# Side-chain replacements in an antibody Fv modelled against a SinR family protein

The target was a SinR family protein from Cystobacterineae, possibly only one domain of it. The binding site spanned two helical stretches and the neighbouring strands and loops. The binder was an antibody Fv, numbered sequentially along each chain. All structures and outcomes were computational predictions, and no binding was measured.

Target sequence: MFYVTYDLRAPGKNYESLWGRLAALGAKRVLESVWAVSVTGTATDVYNHLVPYIDNNDRLLVVNSADSTWTGRTVLADPRTV

Starting Fv: VH: QVQLVQSGAEVKKPGSSVKVSCKASGGRNTNLNVSWVRQAPGQGLEWMGWIIAEADKTNYAQKFQGRVIITADESSNTAYMELNSLKSEDTAVYYCAKEPRASVDLSSSDDEDGLGIWGQGTMVTVSS VL: DIVLTQTPLSLPVSLGDQASISCRSSQSLLHKNGNTYLHWYLQKPGQSPKLLIYKVSNRFSGVPDRFSGSGSGTDFTLKISRVEAEDLGVYFCSQVTESLRLTFGAGTKLELK

Co-folded model of the target and the binder:
């Protein structure tokens, strides 16, 4: 399981293709800018899959969750449902 | 494989509204990233809008802005398109469509693109 | 919105002919990421559209290799090397913008002479 988080920094750019790609992978939005996704690959593979859909000055972080444990408060979705 | 099954044909009077459903079923990682496209009799295809339910985002074609509402119910895996203030020129077949299933094996995949999965269409007839 | 102009609007053929359909856009379809989201669909009578070609030249799953797509920028072509009866119908090109807004060409009807 991976967590994907971003800072989107291109004013006036819509990031619909990024969100569409995440949804197409079966990702669930845990916080406004944090998604959980279950795919086969490395964190680098996830990063490379998503980077075409962001702008050059945006920030993207992918974290591999080694044991899929998590703790949270008032999340939008349970990341274990991916 | 993912299938899209739409609600049945409807006959409506001018000034009324119609709400067409599109249920997504089958396949792994079924998402509600759904586009709506209509086709008037003997005419071409016309994109109306889409929803990305997982992102809480919609986008509407300018022609339909203010008259179309696209929603989703993730618990029933169903998208909806509501068109208000119907006119006779809204008589058409209404389709839902979505992109192909994304590969979950990212080490080796190039994903397909475009609207690869289409519902069967819903005929909406607007007449007095 | 981006306008797609298809030519011809009607293409009469005999079975076994080669067919060629043009789609021209009002502006370049090249995205910042280097991709071009120009797609081709076939709609047979009484059926939903079916995806044939995505991103200019890639055949969708199950599409025979007699279909090929090419082009760049504003000028795109769909070719059928040997027309079969199952290929008859209306062909649409479409484009997707970076904000995922879609437009379709008016269609090209492939029909028997």
């Amino acid at each position: 399981m991976f967590y994907v988080t971003y800072d989107l920094r291109a004013p006036g750019k819509n990031y619909e293709s990024l969100w569409g790609r995440l949804a197409a992978l079966g990702a669930k939005r845990v916080l406004e800018s944090v998604w959980a996704v279950s795919v086969t690959g490395t964190a680098t593979d996830v990063y490379n899959h998503l980077v075409p859909y962001i702008d050059n000055n945006d920030r993207l972080l992918v974290v591999n969750s080694a044991d899929s444990t998590w703790t949270g408060r008032t999340v939008l979705a349970d990341p274990r449902t991916v | 494989q993912v299938q899209l099954v739409q609600s049945g044909a409807e006959v409506k009077k001018p000034g009324s509204s119609v709400k067409v459903s599109c249920k997504a079923s089958g396949g792994r990682n079924t998402n509600l990233n759904v586009s709506w496209v209509r086709q008037a009799p003997g005419q071409g295809l016309e994109w109306m809008g889409w929803i990305i339910a997982e992102a809480d985002k919609t986008n509407y074609a300018q022609k339909f802005q203010g008259r179309v509402i696209i929603t989703a119910d993730e618990s029933s895996n169903t998208a909806y398109m509501e068109l208000n203030s119907l006119k006779s020129e809204d008589t058409a077949v209404y389709y839902c469509a979505k992109e192909p299933r994304a590969s979950v094996d990212l080490s080796s995949s190039d994903d397909e693109d475009g609207l690869g999965i289409w519902g069967q269409g819903t005929m909406v007839t607007v007449s007095s | 919105d981006i306008v797609l102009t298809q030519t011809p609007l009607s293409l009469p053929v005999s079975l076994g002919d080669q067919a060629s359909i043009s789609c021209r856009s009002s502006q370049s379809l090249l995205h910042k990421n280097g991709n071009t989201y120009l797609h081709w669909y076939l709609q047979k009578p009484g059926q939903s559209p079916k995806l044939l070609i995505y991103k200019v030249s890639n055949r969708f799953s199950g599409v025979p290799d007699r279909f090929s797509g090419s082009g760049s920028g504003t000028d795109f072509t769909l070719k059928i090397s040997r027309v079969e009866a199952e290929d008859l119908g209306v062909y649409f090109c479409s484009q997707v913008t970076e904000s995922l807004r879609l437009t379709f060409g008016a269609g090209t009807k492939l029909e028997l002479k």

In the starting model, CDR-H2 lay against target E16, W19, G20, A23 and W35. CDR-H3 reached target R21 and the surface around V39, T40 and H49, while CDR-L3 covered target N14, E16 and S17. Each round was built on and compared with the baseline, the best design up to that point.

## Round 1: heavy-chain N to F at position 33

Placed in the starting design, N to F at position 33 favorably shifted predicted binding. In CDR-H1, heavy-chain N33 had only grazed target G20, whereas F33 packed against it. Glycine leaves a helix surface exposed, which a flat ring probably covered well. Elsewhere, heavy-chain D111 gained contact with target H49, and heavy-chain E54 left target A23. This design became the baseline.

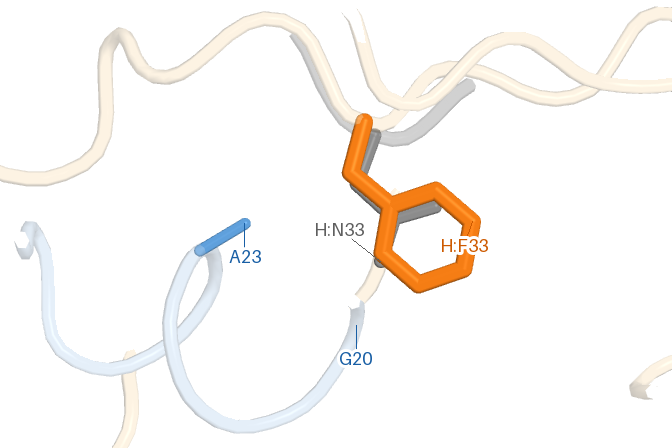
Heavy-chain N to F at position 33 near target G20 and A23, with the old side chain gray, the new one orange and target residues blue. Dashes in these pictures mark polar contacts in a single prediction; some don't hold up in repeat predictions, and the text doesn't count them.

## Round 2: heavy-chain I to E at position 52

With I to E at position 52, the Fv was predicted to be a far poorer binder than the baseline. Heavy-chain I52 in CDR-H2 had packed against target W19, but the variant could not be placed reliably on the target. A carboxylate was presumably a poor substitute for a hydrocarbon beside the indole ring. I52 was retained.

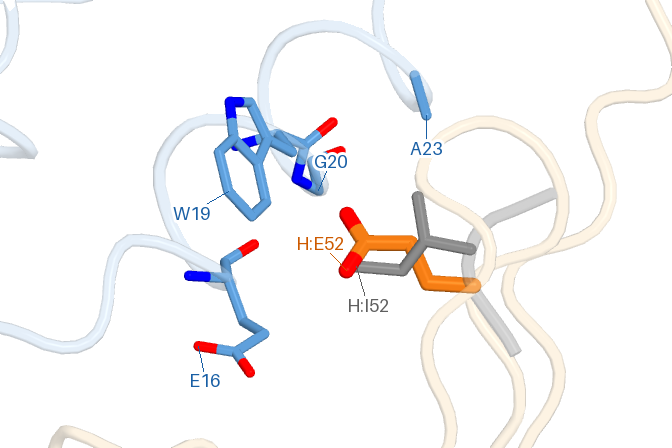
Heavy-chain I to E at position 52, with target E16, W19, G20 and A23.

## Round 3: heavy-chain T to I at position 30 and V to R at position 104

Together, these replacements were expected to strengthen the complex. Heavy-chain position 30 in CDR-H1 made no lasting target contact before or after. In CDR-H3, heavy-chain R104 kept the backbone hydrogen bond that V104 had made with target T40, and added packing on target V39 and a hydrogen bond to the target L25 backbone. Heavy-chain D111 left target H49. Arginine's reach offered a plausible explanation, although neither replacement was tested alone. Both entered the baseline.

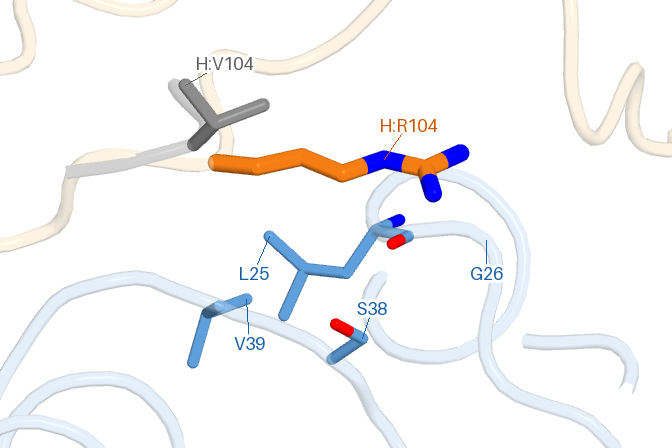
Heavy-chain V to R at position 104, with target L25, G26, S38 and V39.

## Round 4: light-chain S to L at position 99 and L to F at position 100

Put simply, this CDR-L3 pair made the modelled binder stick less tightly. Light-chain S99 had packed on target N14, which L99 only brushed. Light-chain L100 had covered target E16 and S17, whereas F100 lay on S17, G20 and R21.

Heavy-chain I30 and E54 gained polar contacts with target K28, and heavy-chain F33 reached target A23. However, heavy-chain A102 left target A24 and L25, and heavy-chain D111 lost its salt bridge to target R21. The added bulk may have displaced CDR-H3. Neither replacement was kept.

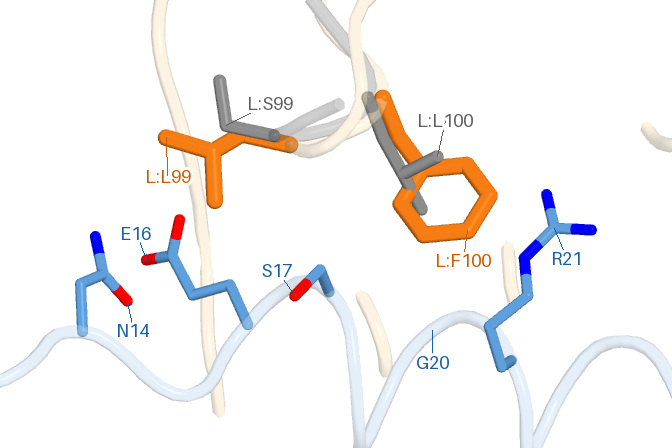
Light-chain S to L at position 99 and L to F at position 100 near target N14, E16, S17, G20 and R21, with the old binder laid onto the new pose.

## Round 5: heavy-chain E to V at position 112

In the baseline, E to V at position 112 left predicted binding about where it was. Heavy-chain E112 in CDR-H3 had no stable target contact, and V112 scarcely reached target R21. Heavy-chain D113 gained a salt bridge to that arginine, perhaps offsetting the lost contacts of heavy-chain R104 and D105 with target L25 and T40, respectively. The baseline stood.

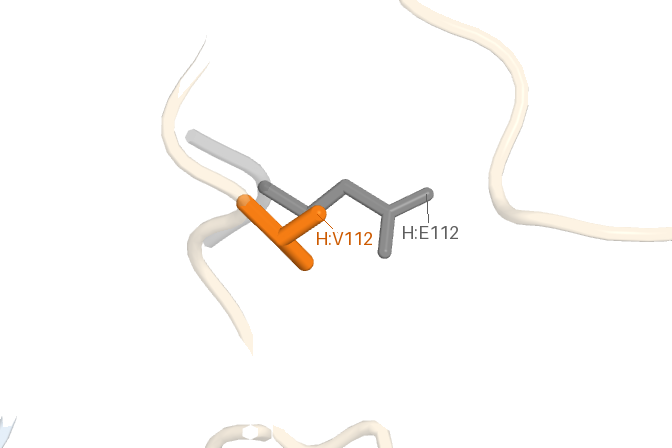
Heavy-chain E to V at position 112, with no target residue close enough to draw.

## Round 6: heavy-chain F to D at position 33

The Fv carrying F to D at position 33 was likely a far poorer binder, according to the prediction. Heavy-chain F33 had covered target G20, and with D33 no dependable pose emerged. The replacement removed the ring and probably put a charge where it had no partner. F33 stayed.

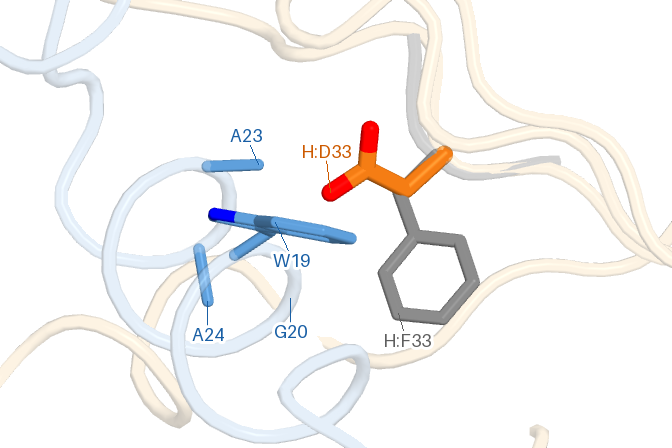
Heavy-chain F to D at position 33, laid onto the earlier pose, with target W19, G20, A23 and A24.

## Round 7: heavy-chain A to Y at position 55 and D to Y at position 56

These CDR-H2 replacements were expected to weaken the complex greatly. Heavy-chain Y55 packed on target W19 and W35, as A55 had, but traded a backbone hydrogen bond to target R29 for packing. Position 56 remained at the fringe of R29. Heavy-chain K57 left target W19 and heavy-chain R104 lost its bond to target L25, although heavy-chain D111 gained contacts with target H49. Two large rings may have crowded the loop, but their effects were not separated. Both were discarded.

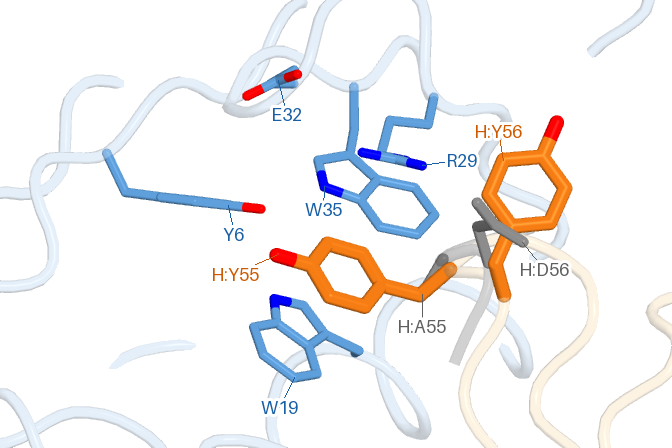
Heavy-chain A to Y at position 55 and D to Y at position 56, with target Y6, W19, R29, E32 and W35.

## Round 8: heavy-chain D to S at position 105

In the model, D to S at position 105 made the binder stick about as tightly as before. Heavy-chain D105 in CDR-H3 had packed on target T40, which the shorter serine hardly reached. The bond from heavy-chain R104 to target L25 also disappeared, suggesting that neither contact was essential. The baseline was unchanged.

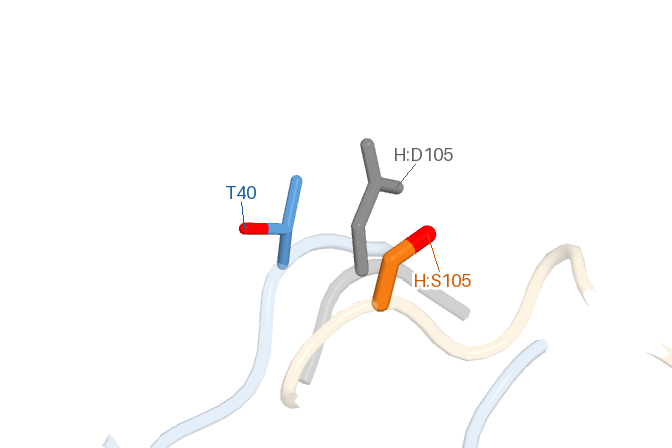
Heavy-chain D to S at position 105, with target T40.

## Round 9: light-chain E to K at position 98

Introduced into the baseline, E to K at position 98 scarcely shifted predicted binding. Light-chain E98 in CDR-L3 had skimmed target N14 and S17, whereas K98 lay near the like charge of target K13. Water may have screened any repulsion at this peripheral position. E98 was retained.

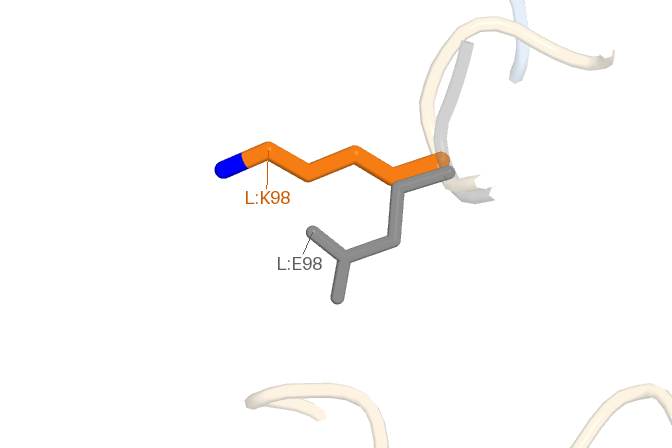
Light-chain E to K at position 98, with no target residue close enough to draw.

## Round 10: heavy-chain D to Q at position 113

With D to Q at position 113, the Fv was predicted to be a better binder than the baseline. Neither residue held a target contact, so the effect was probably indirect, through rearrangement of the acidic CDR-H3 loop. Heavy-chain R104 now hydrogen-bonded to target S38 instead of L25. Heavy-chain D111 packed on target R21, and heavy-chain E112 hydrogen-bonded to target Y53. Heavy-chain D105 and L106 lost contacts with target T40. This design became the baseline.

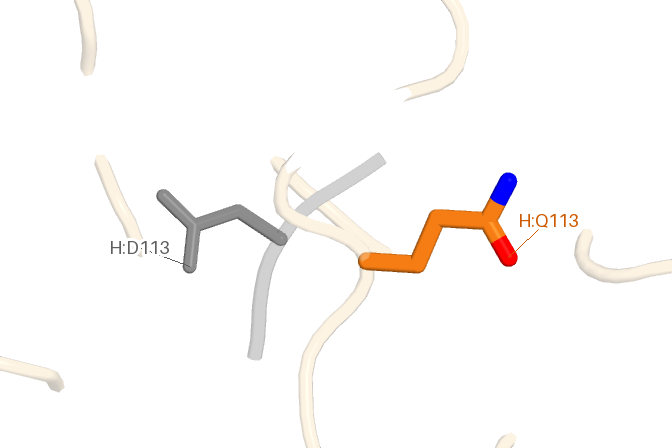
Heavy-chain D to Q at position 113, with no target residue close enough to draw.

## Round 11: heavy-chain F to R at position 33

The replacement of F with R at position 33 was expected to weaken the complex. Heavy-chain R33 still packed on target G20 and added a hydrogen bond to its backbone. That bond may not have repaid the cost of partly burying a charge. Taken with asparagine and aspartate, arginine suggested a preference here for a broad nonpolar surface. F33 was kept.

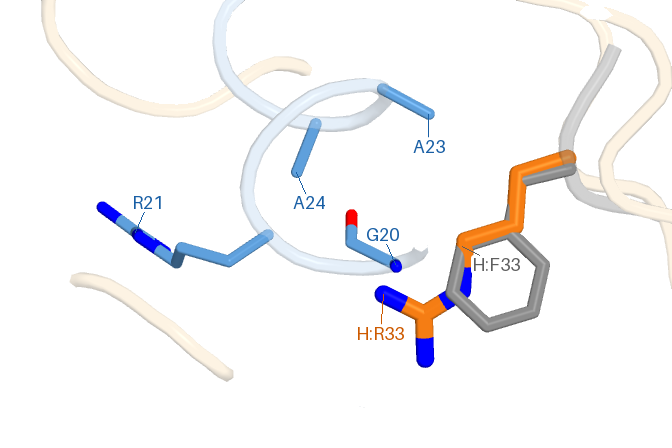
Heavy-chain F to R at position 33, with target G20, R21, A23 and A24.

## Round 12: heavy-chain N to S at position 31 and S to Q at position 103

This pair made the binder stick less tightly in the prediction. In CDR-H1, heavy-chain S31 preserved the hydrogen bond from N31 to the target A23 backbone but lost the accompanying packing. Heavy-chain position 103 in CDR-H3 only grazed target L25 in either form. Heavy-chain E99 gained a salt bridge to target R21. The lost packing was a possible cause, though it was not isolated. Neither replacement was adopted.

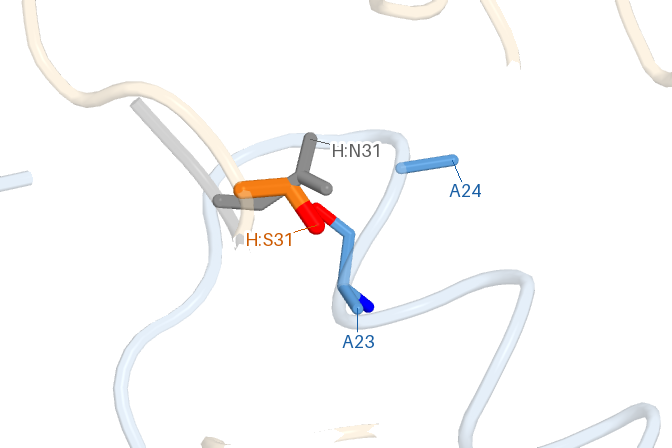
Heavy-chain N to S at position 31, with target A23 and A24.

## Round 13: heavy-chain I to K at position 52

Placed in the baseline, I to K at position 52 shifted predicted binding very unfavorably. Heavy-chain I52 had rested on target W19, and the lysine variant yielded no trustworthy pose. Since both charges had fared badly, the position appeared to need nonpolar packing. I52 remained.

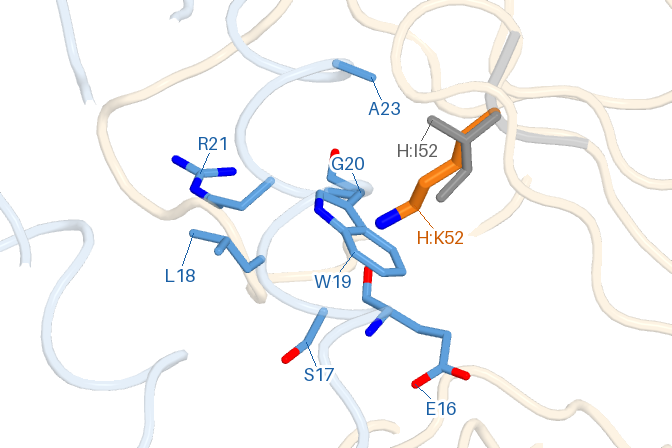
Heavy-chain I to K at position 52, laid onto the earlier pose, with target E16 through R21 and A23.

## Round 14: light-chain S to T at position 99

The Fv with S to T at position 99 was predicted to be on par with the baseline. Light-chain T99 kept serine's packing on target N14 and also reached target E16. A small hydroxyl-bearing residue apparently suited this polar edge, with or without the extra methyl group. The baseline stood.

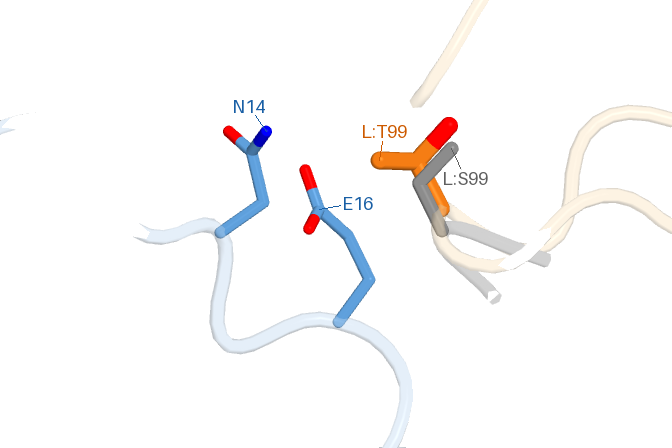
Light-chain S to T at position 99, with target N14 and E16.

## Round 15: heavy-chain E to N at position 54 and R to I at position 104

These replacements were expected to weaken the complex substantially. In CDR-H2, heavy-chain N54 kept the contacts of E54 with target R29 and W35, but exchanged a salt bridge to target K28 for a hydrogen bond to the target A27 backbone. Heavy-chain I104 kept the backbone bond to target T40 but lost arginine's bonds to target S38. Heavy-chain R28 also left target V82, while heavy-chain F33 reached target A23. The loss of either charged side chain could have been responsible. Both replacements were dropped.

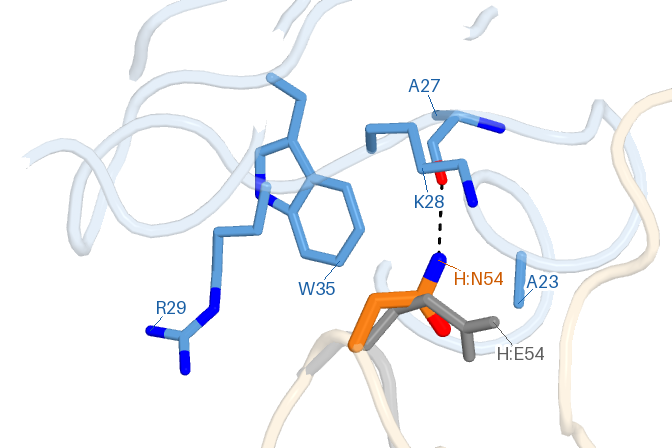
Heavy-chain E to N at position 54, with target A23, A27, K28, R29 and W35.

## Round 16: heavy-chain R to Y at position 101

Put simply, R to Y at position 101 loosened the modelled binder's hold. Heavy-chain R101 in CDR-H3 had hydrogen-bonded to the target L25 backbone, whereas Y101 found no consistent contact. Heavy-chain R28, N29 and A102 also lost contacts with target V82, G26 and L25, respectively. The arginine may therefore have steadied both CDR-H1 and CDR-H3 against the target. R101 was retained.

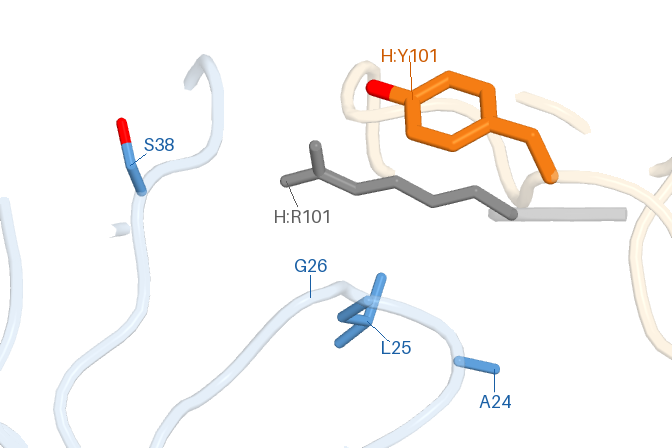
Heavy-chain R to Y at position 101, with target A24, L25, G26 and S38.

## The final design and the target's preferences

The best design came from round 10. It carried heavy-chain T to I at position 30, N to F at position 33, V to R at position 104 and D to Q at position 113. It was predicted to bind far better than the starting Fv, with a confidently modelled interface.

Final Fv: VH: QVQLVQSGAEVKKPGSSVKVSCKASGGRNINLFVSWVRQAPGQGLEWMGWIIAEADKTNYAQKFQGRVIITADESSNTAYMELNSLKSEDTAVYYCAKEPRASRDLSSSDDEQGLGIWGQGTMVTVSS VL: DIVLTQTPLSLPVSLGDQASISCRSSQSLLHKNGNTYLHWYLQKPGQSPKLLIYKVSNRFSGVPDRFSGSGSGTDFTLKISRVEAEDLGVYFCSQVTESLRLTFGAGTKLELK

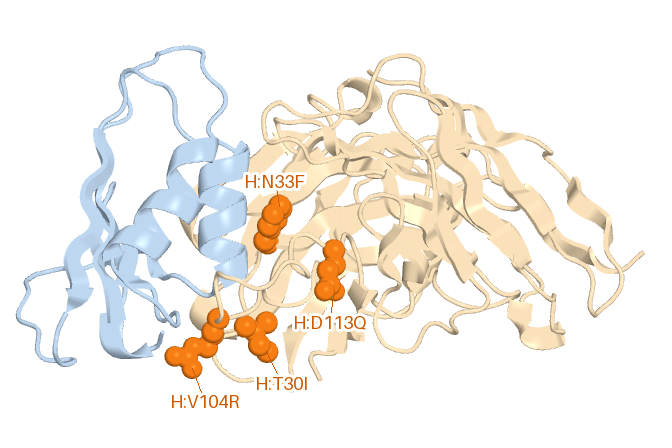
The final complex, with the target pale blue, the binder pale orange and side chains that differ from the start as orange spheres.

The predictions favored nonpolar cover on the target's first helix, with heavy-chain F33 on target G20 and heavy-chain I52 on target W19. Heavy-chain L106 supplied further packing on target V39, D45, V46 and H49, although it was never varied.

Around this core, the models favored long polar side chains: heavy-chain R101 at the target L25 backbone and, less certainly, heavy-chain R104 at target S38 and heavy-chain E54 at target K28. Heavy-chain D111 paired with target R21, and heavy-chain N31 fitted against target A23. Glutamine was preferred to aspartate at heavy-chain position 113, without direct contact. Heavy-chain positions 105 and 112 and light-chain position 98 tolerated the replacements tried, and light-chain position 99 accepted serine or threonine.

The predictions chiefly argued against charge at heavy-chain positions 33 and 52, and against paired bulky replacements at heavy-chain positions 55 and 56 or light-chain positions 99 and 100.